Side-chain replacements in a nanobody against a bacterial SGNH hydrolase-type esterase domain-containing protein

Target sequence: MLSWENEGKRVWKEKYAPRQAINLSIGGDRTEHIIWRLQNGGGFTKIKPEVVVLMIGTNNTGHFMQAPAEVAVGIKRILEIIGDQSPQTKVVLHGIFPRGRTEFDEKRLNNQAINQRIRRFADGKKVHGLNIGKVFLEPDSSLSAEIMPDTIHLSELVYQRWAEAIEPKLQEFGL

Starting nanobody, numbered sequentially along its chain: QVQLQESGGGLVQAGGSLRLSCAASGNPFSLRVMGWYRQAPGKEREFVAAILWEGDTFYADSVKGRFTISRDNAKNTVYLQMNSLKPEDTAVYYCASGNGRYWGQGTQVTVSS

Computed backbone of the complex, before any changes:
Amino acid sequence: MLSWENEGKRVWKEKYAPRQAINLSIGGDRTEHIIWRLQNGGGFTKIKPEVVVLMIGTNNTGHFMQAPAEVAVGIKRILEIIGDQSPQTKVVLHGIFPRGRTEFDEKRLNNQAINQRIRRFADGKKVHGLNIGKVFLEPDSSLSAEIMPDTIHLSELVYQRWAEAIEPKLQEFGL
Amino acid sequence: QVQLQESGGGLVQAGGSLRLSCAASGNPFSLRVMGWYRQAPGKEREFVAAILWEGDTFYADSVKGRFTISRDNAKNTVYLQMNSLKPEDTAVYYCASGNGRYWGQGTQVTVSS
């Protein structure tokens, strides 16, 4: 996943801290953990961000290979809660990164199946889809240790690449 | 343990169709992701298609729109419907599961021009 305290620290300091971004992620989060925190931890009822970047689901895959349809339902529920609590907030619904070494890896395929289902939640108004995980794959669709050393977290080398890929979407929103 | 048995290969003219079957048995977790690879003479084995237990499907770009993978979970059988076959599709086709840990013996598909 993204690691803003380690591999992504430089990119965060240079690109996102000046924009007053707030990192709300907790390692190991699954969709149900986000839902609980939004409903029981205040969520966006008081603080109304302009944009939320949401990428969630890889730990649902990692825990029990949770069925893609069930994960997609959880993600849809997260989007509904955000929309109710902060109707003016736009959500960048980010596709879950590829994981595993090859295109036949079951966790990679489960994440791809989740991504295929959730892309339909983008409406071009409040929910904007962004799936750039392909930029991390080698031409043979492998996921090398240089890019993702533990097959789940991006190396520092590729955090800059991710930041450049997401930048157009942030500028579209005036950020 | 997982056992995979392919069938349905053969000789077909370009533009024709074949349907491959893969009968599977073994640990259900090893059968959640099943798929097909192929290997032409002198070439590396390449991914063709995969299917999850839940029905989600994935295809190599070279076969999208021509091949359809499906499964019958009650029979533990995976199918590959191959339409609009080209000579470039000539290969031994292998059924696979368990992140590529388990393979069938392969079935020959030959597409003549």
């Amino acid at each position: 996943m993204l690691s803003w305290e380690n591999e992504g620290k430089r990119v965060w300091k240079e690109k996102y801290a000046p924009r007053q971004a707030i990192n709300l992620s907790i390692g190991g989060d699954r969709t149900e953990h986000i839902i609980w925190r939004l409903q029981n931890g205040g969520g966006f009822t008081k603080i109304k961000p302009e944009v939320v970047v949401l990428m969630i689901g890889t730990n649902n895959t990692g825990h029990f290979m949770q069925a893609p349809a069930e994960v997609a339902v959880g993600i849809k529920r997260i989007l509904e809660i955000i929309g109710d609590q902060s109707p003016q907030t736009k959500v960048v619904l980010h596709g879950i990164f590829p994981r595993g070494r090859t295109e036949f890896d079951e966790k990679r395929l489960n994440n791809q199946a989740i991504n295929q289902r959730i892309r339909r939640f983008a409406d071009g108004k409040k929910v904007h889809g962004l799936n750039i995980g392909k930029v991390f794959l080698e031409p043979d669709s492998s996921l090398s240790a240089e890019i993702m050393p533990d097959t789940i977290h991006l190396s520092e080398l590729v955090y800059q690449r991710w930041a450049e890929a997401i930048e157009p979407k942030l500028q579209e929103f005036g950020l | 343990q997982v056992q995979l048995q392919e069938s349905g290969g053969g000789l077909v003219q370009a533009g024709g169709s074949l349907r491959l079957s893969c009968a599977a048995s073994g640990n259900p977790f090893s059968l959640r992701v099943m798929g097909w690879y192929r290997q032409a003479p002198g070439k590396e084995r390449e991914f063709v298609a995969a299917i999850l237990w839940e029905g989600d499907t994935f295809y190599a770009d070279s076969v999208k729109g021509r091949f359809t993978i499906s499964r019958d979970n009650a029979k533990n059988t995976v199918y590959l419907q191959m339409n609009s076959l080209k000579p470039e599709d000539t290969a031994v086709y292998y059924c696979a599961s368990g992140n590529g840990r388990y393979w069938g013996q392969g079935t020959q598909v030959t597409v003549s021009s």

All structures and binding outcomes here come from computational prediction, and none has been measured.

The first variant makes the replacement W53K in the nanobody's CDR2, and predicted affinity is higher. Neither the old tryptophan nor the new lysine keeps a steady contact with the target, so the contacts do not explain the gain. Lys53 is carried forward in the running best.

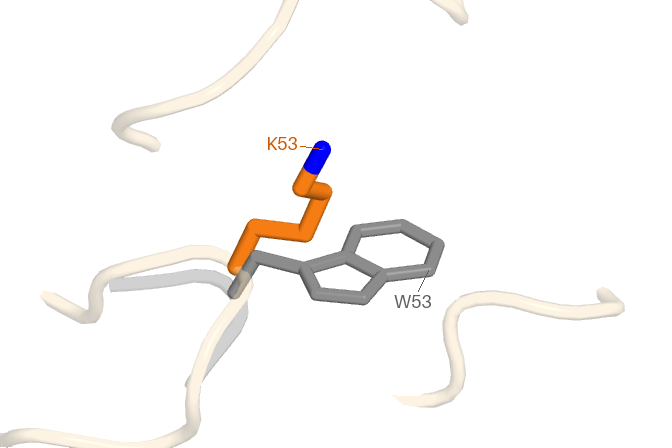
W53K, with the old side chain in gray and the new one in orange; target residues, blue in these close-ups, are too distant to be drawn here. Here and below, any dashes link polar atoms that lie close in one sampled model; the text goes by what most predictions agree on, which may be fewer bonds.

With L52E, also in CDR2, the nanobody is far less likely to bind, by the model. Leu52 packs against the target's Leu109, on a helix, whereas the glutamate variant cannot be placed on the target with confidence. Putting a charge against a hydrophobic side chain probably costs water contacts without giving anything back. Leu52 stays.

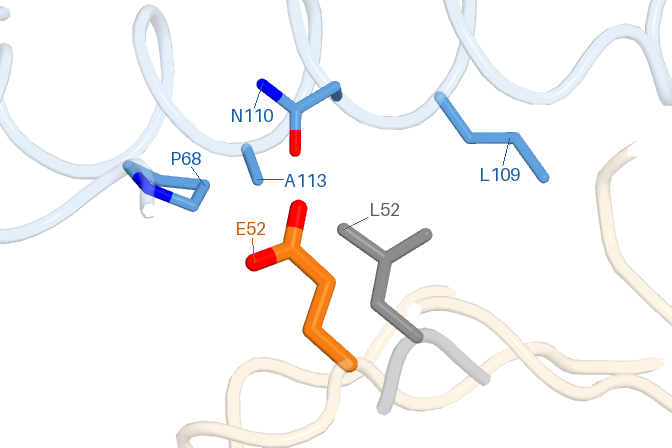
L52E with target residues Pro68, Leu109, Asn110 and Ala113.

N99Y in CDR3 gives a much lower predicted affinity. Asn99 makes a hydrogen bond to the backbone of the target's Glu106, and with tyrosine no reliable binding arrangement emerges. Backbone hydrogen bonds depend on distance and angle, which a long aromatic side chain may be unable to reproduce. The replacement is dropped.

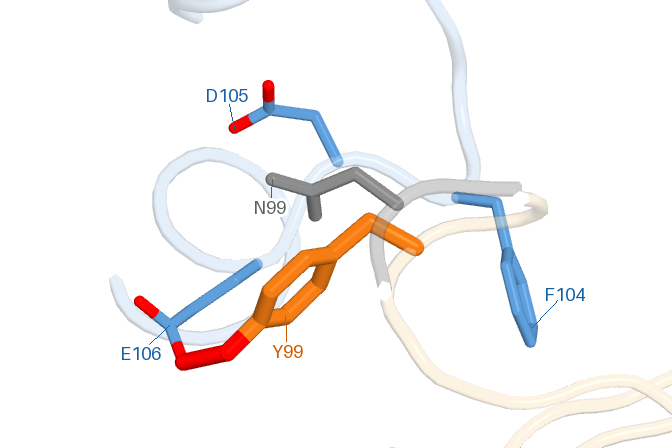
N99Y beside the target's Phe104, Asp105 and Glu106.

Next comes G35A in CDR1, which leaves predicted affinity about the same. Gly35 only grazes the target's Phe104, and alanine makes no lasting contact. Meanwhile, the nanobody's Val33 loses its packing on target Phe104 and Leu109, and its Phe47 loses target Glu103. The added methyl group rearranges contacts without a net benefit, and the running best keeps glycine.

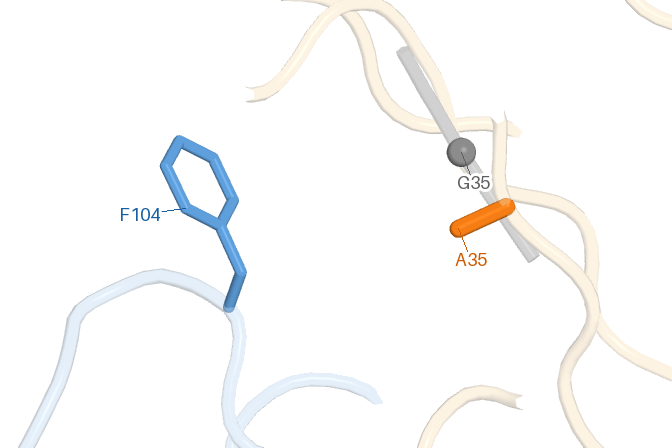
G35A near the target's Phe104.

The CDR2 replacement F58W makes the nanobody less likely to bind, by the model. Phe58 lies against the target's Leu109, Gln112, Ala113 and Gln116, along a helix. Tryptophan keeps the packing on Leu109 and forms a hydrogen bond to Gln112, but gives up the rest, and the nanobody shifts. Its Asn99 gains a hydrogen bond to target Asp105, while its Val33 and Tyr37 come off Phe104 and Val33 also leaves Leu109. The larger ring seems to disturb more packing than the new hydrogen bonds repay, so Phe58 remains.

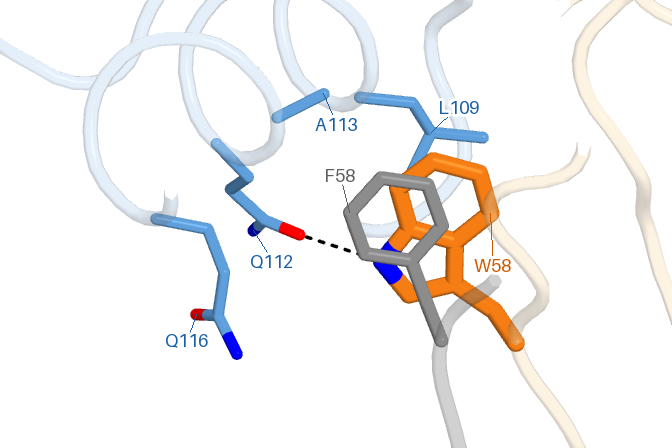
F58W with target residues Leu109, Gln112, Ala113 and Gln116.

For L52Y, predicted affinity is far lower. Where leucine rests on the target's Leu109, tyrosine leaves the model without a convincing complex. Since both glutamate and tyrosine fare badly, avoiding a charge is not enough, and the site probably selects for shape as well as nonpolar character. The running best is unchanged.

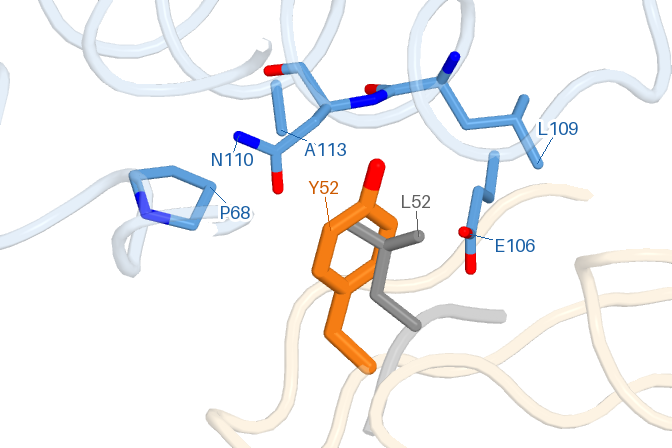
L52Y among the target's Pro68, Glu106, Leu109, Asn110 and Ala113.

G98Q in CDR3 leaves the nanobody about as likely to bind, by the model. Gly98 has no consistent target contact, and glutamine merely brushes the target's Phe104. Elsewhere, the nanobody's Arg32 picks up a hydrogen bond to target Asn110. Position 98 appears to have room for a longer side chain but little for it to grip, and the replacement is not kept.

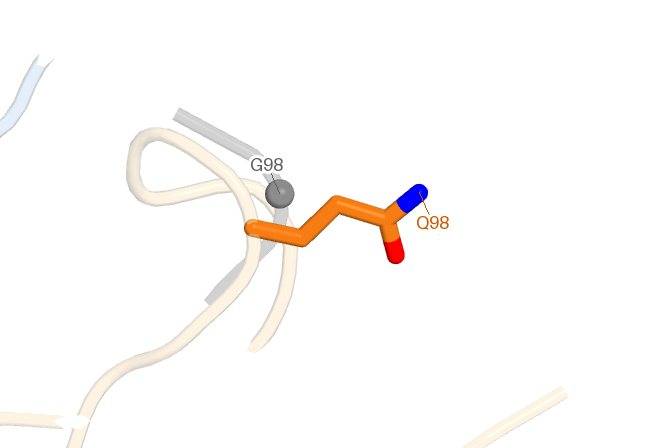
G98Q, with no target residue near enough to be drawn.

Predicted affinity is much lower with D56G in CDR2. Asp56 packs on the target's Ala113 and forms a salt bridge with Arg117, and the glycine variant has no dependable placement. Glycine removes both the charge and the packing surface, and may also loosen the loop. The salt bridge is a plausible anchor, although this variant cannot separate those effects. Asp56 is retained.

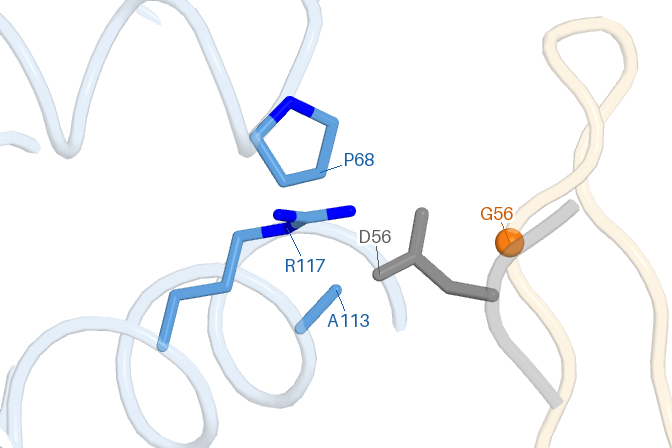
D56G with the target's Pro68, Ala113 and Arg117.

The variant carrying L52T is less likely to bind, by the model, though the drop is smaller than with glutamate or tyrosine. The shorter, more polar threonine does not maintain leucine's contact with the target's Leu109. Together, these replacements suggest that position 52 needs a nonpolar side chain long enough to reach Leu109 without crowding it. Leucine stays in place.

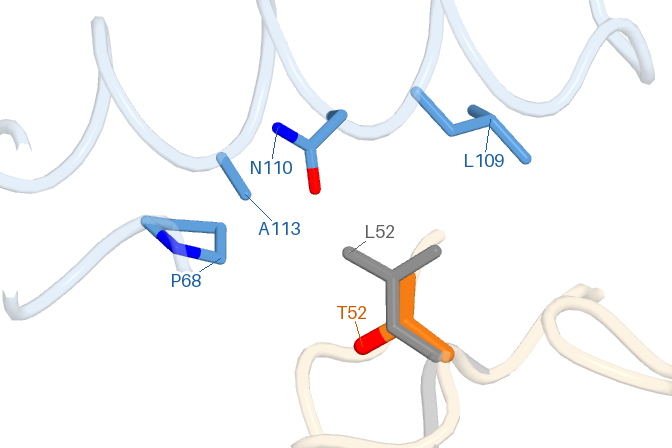
L52T with target residues Pro68, Leu109, Asn110 and Ala113.

In CDR1, R32E leads to a far lower predicted affinity. Arg32 packs on the target's Met65 and donates a hydrogen bond to its backbone, while the glutamate variant yields no trustworthy complex. A carboxylate cannot donate that bond, and it may be repelled by the target's nearby Glu106. The running best keeps arginine.

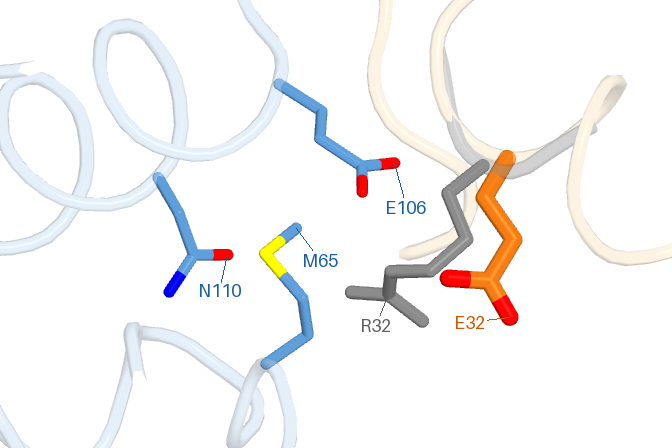
R32E, with the variant overlaid on the earlier design's pose, beside target Met65, Glu106 and Asn110.

With N99K in CDR3, predicted affinity is lower. Lysine packs on the target's Glu106 and forms a salt bridge with it, but asparagine's hydrogen bond to the Glu106 backbone is gone. An exposed salt bridge competes with water and restrains a flexible side chain, so it can be worth less than it looks. The tyrosine and lysine results both suggest that a short backbone partner suits this spot, and Asn99 is kept.

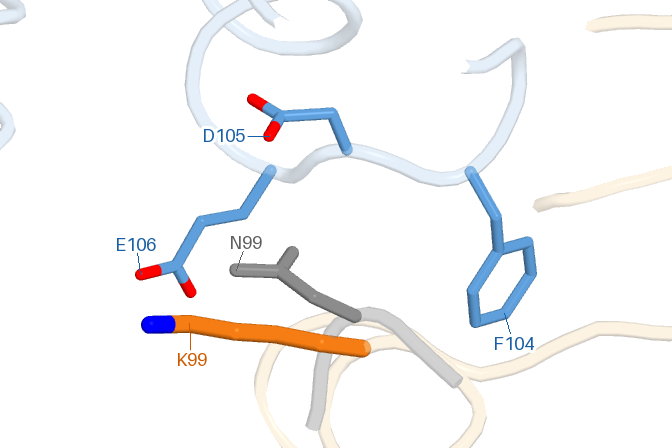
N99K beside target residues Phe104, Asp105 and Glu106.

G100L, at the next position in CDR3, makes the nanobody more likely to bind, by the model. Gly100 hardly reaches the target's Phe104, whereas leucine packs against it. This ring sits on a target loop and is already met by the nanobody's Val33, Tyr37, Phe47, Ala50 and Ala96, so leucine probably extends a hydrophobic pocket around it. Leu100 joins Lys53 in the running best.

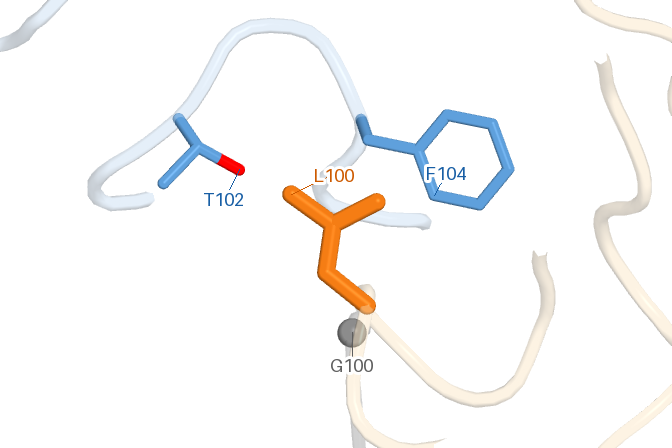
G100L with the target's Thr102 and Phe104.

Predicted affinity is lower for A50G in CDR2. Ala50 packs on the target's Phe104, and glycine makes only glancing contact. Even a methyl group seems to matter here, presumably because removing it leaves a gap beside the ring. Alanine remains.

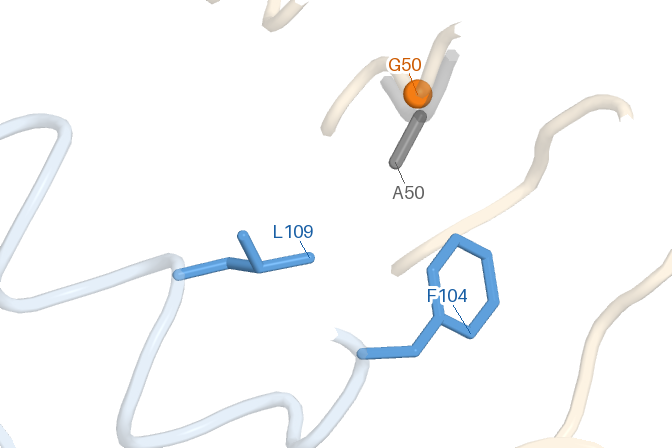
A50G near target residues Phe104 and Leu109.

The CDR1 replacement R32K gives a higher predicted affinity. Lysine gives up arginine's hydrogen bond to the backbone of the target's Met65, but still packs on that residue, adds packing on Glu106 and Asn110, and makes a hydrogen bond to Asn110. Set beside R32E, this suggests that the site favors a positively charged hydrogen-bond donor, with the slimmer lysine fitting better. Lys32 enters the running best.

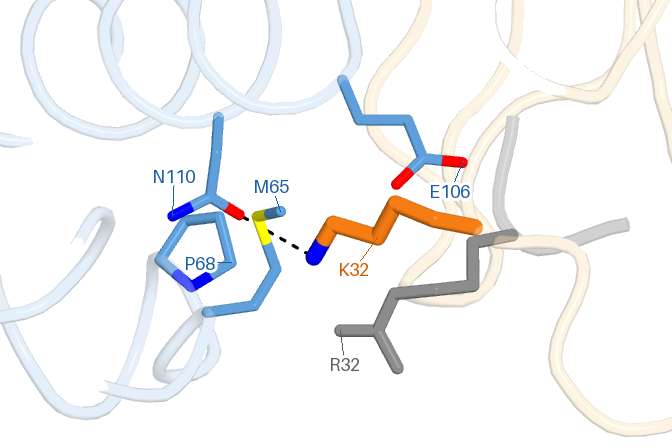
R32K among the target's Met65, Pro68, Glu106 and Asn110.

With V33I in CDR1, predicted affinity is essentially unchanged. Valine and isoleucine both pack on the target's Phe104, Glu106 and Leu109. The extra carbon appears to fit but finds no new partner, so valine is kept.

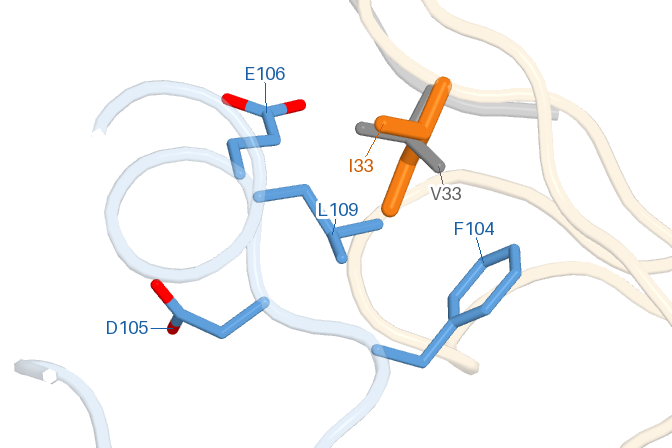
V33I with target residues Phe104, Asp105, Glu106 and Leu109.

The overall best design combines W53K, G100L and R32K. Its predicted affinity is far higher than that of the starting nanobody, and its interface is modelled with confidence.

Final sequence: QVQLQESGGGLVQAGGSLRLSCAASGNPFSLKVMGWYRQAPGKEREFVAAILKEGDTFYADSVKGRFTISRDNAKNTVYLQMNSLKPEDTAVYYCASGNLRYWGQGTQVTVSS

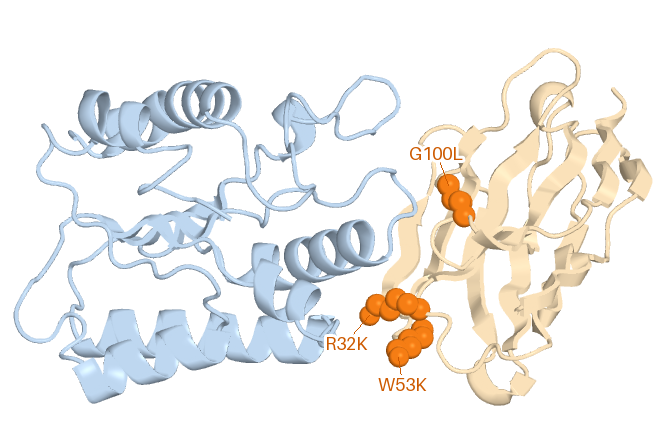
The whole final complex, with the target in pale blue, the nanobody in pale orange and the side chains that differ from the start as orange spheres.

The predictions favor a binder that encloses the target's Phe104 in hydrophobic side chains. Here these are Val33, Tyr37, Phe47, Ala50, Ala96 and Leu100, with isoleucine also tolerated at position 33. Along the target helix from Leu109 to Arg117, they favor leucine at nanobody position 52, phenylalanine at 58 and aspartate at 56, facing Arg117.

Among the polar positions, the model prefers nanobody Lys32 against target Met65, Glu106 and Asn110, and a compact Asn99 bonded to the Glu106 backbone. In the final model, nanobody Tyr37 also makes a hydrogen bond to target Glu103 and nanobody Glu54 rests on target Ala67 and Pro68, though neither position is varied. Lys53 is favored over tryptophan for reasons the contacts do not reveal.

The predictions argue against a negative charge at position 32, charged, polar or bulky substitutes for Leu52, larger side chains at 58 and 99, and glycine at 50 or 56. On this surface, a new hydrogen bond or salt bridge is not expected to help if it costs close packing or a well-placed backbone bond without enough in return.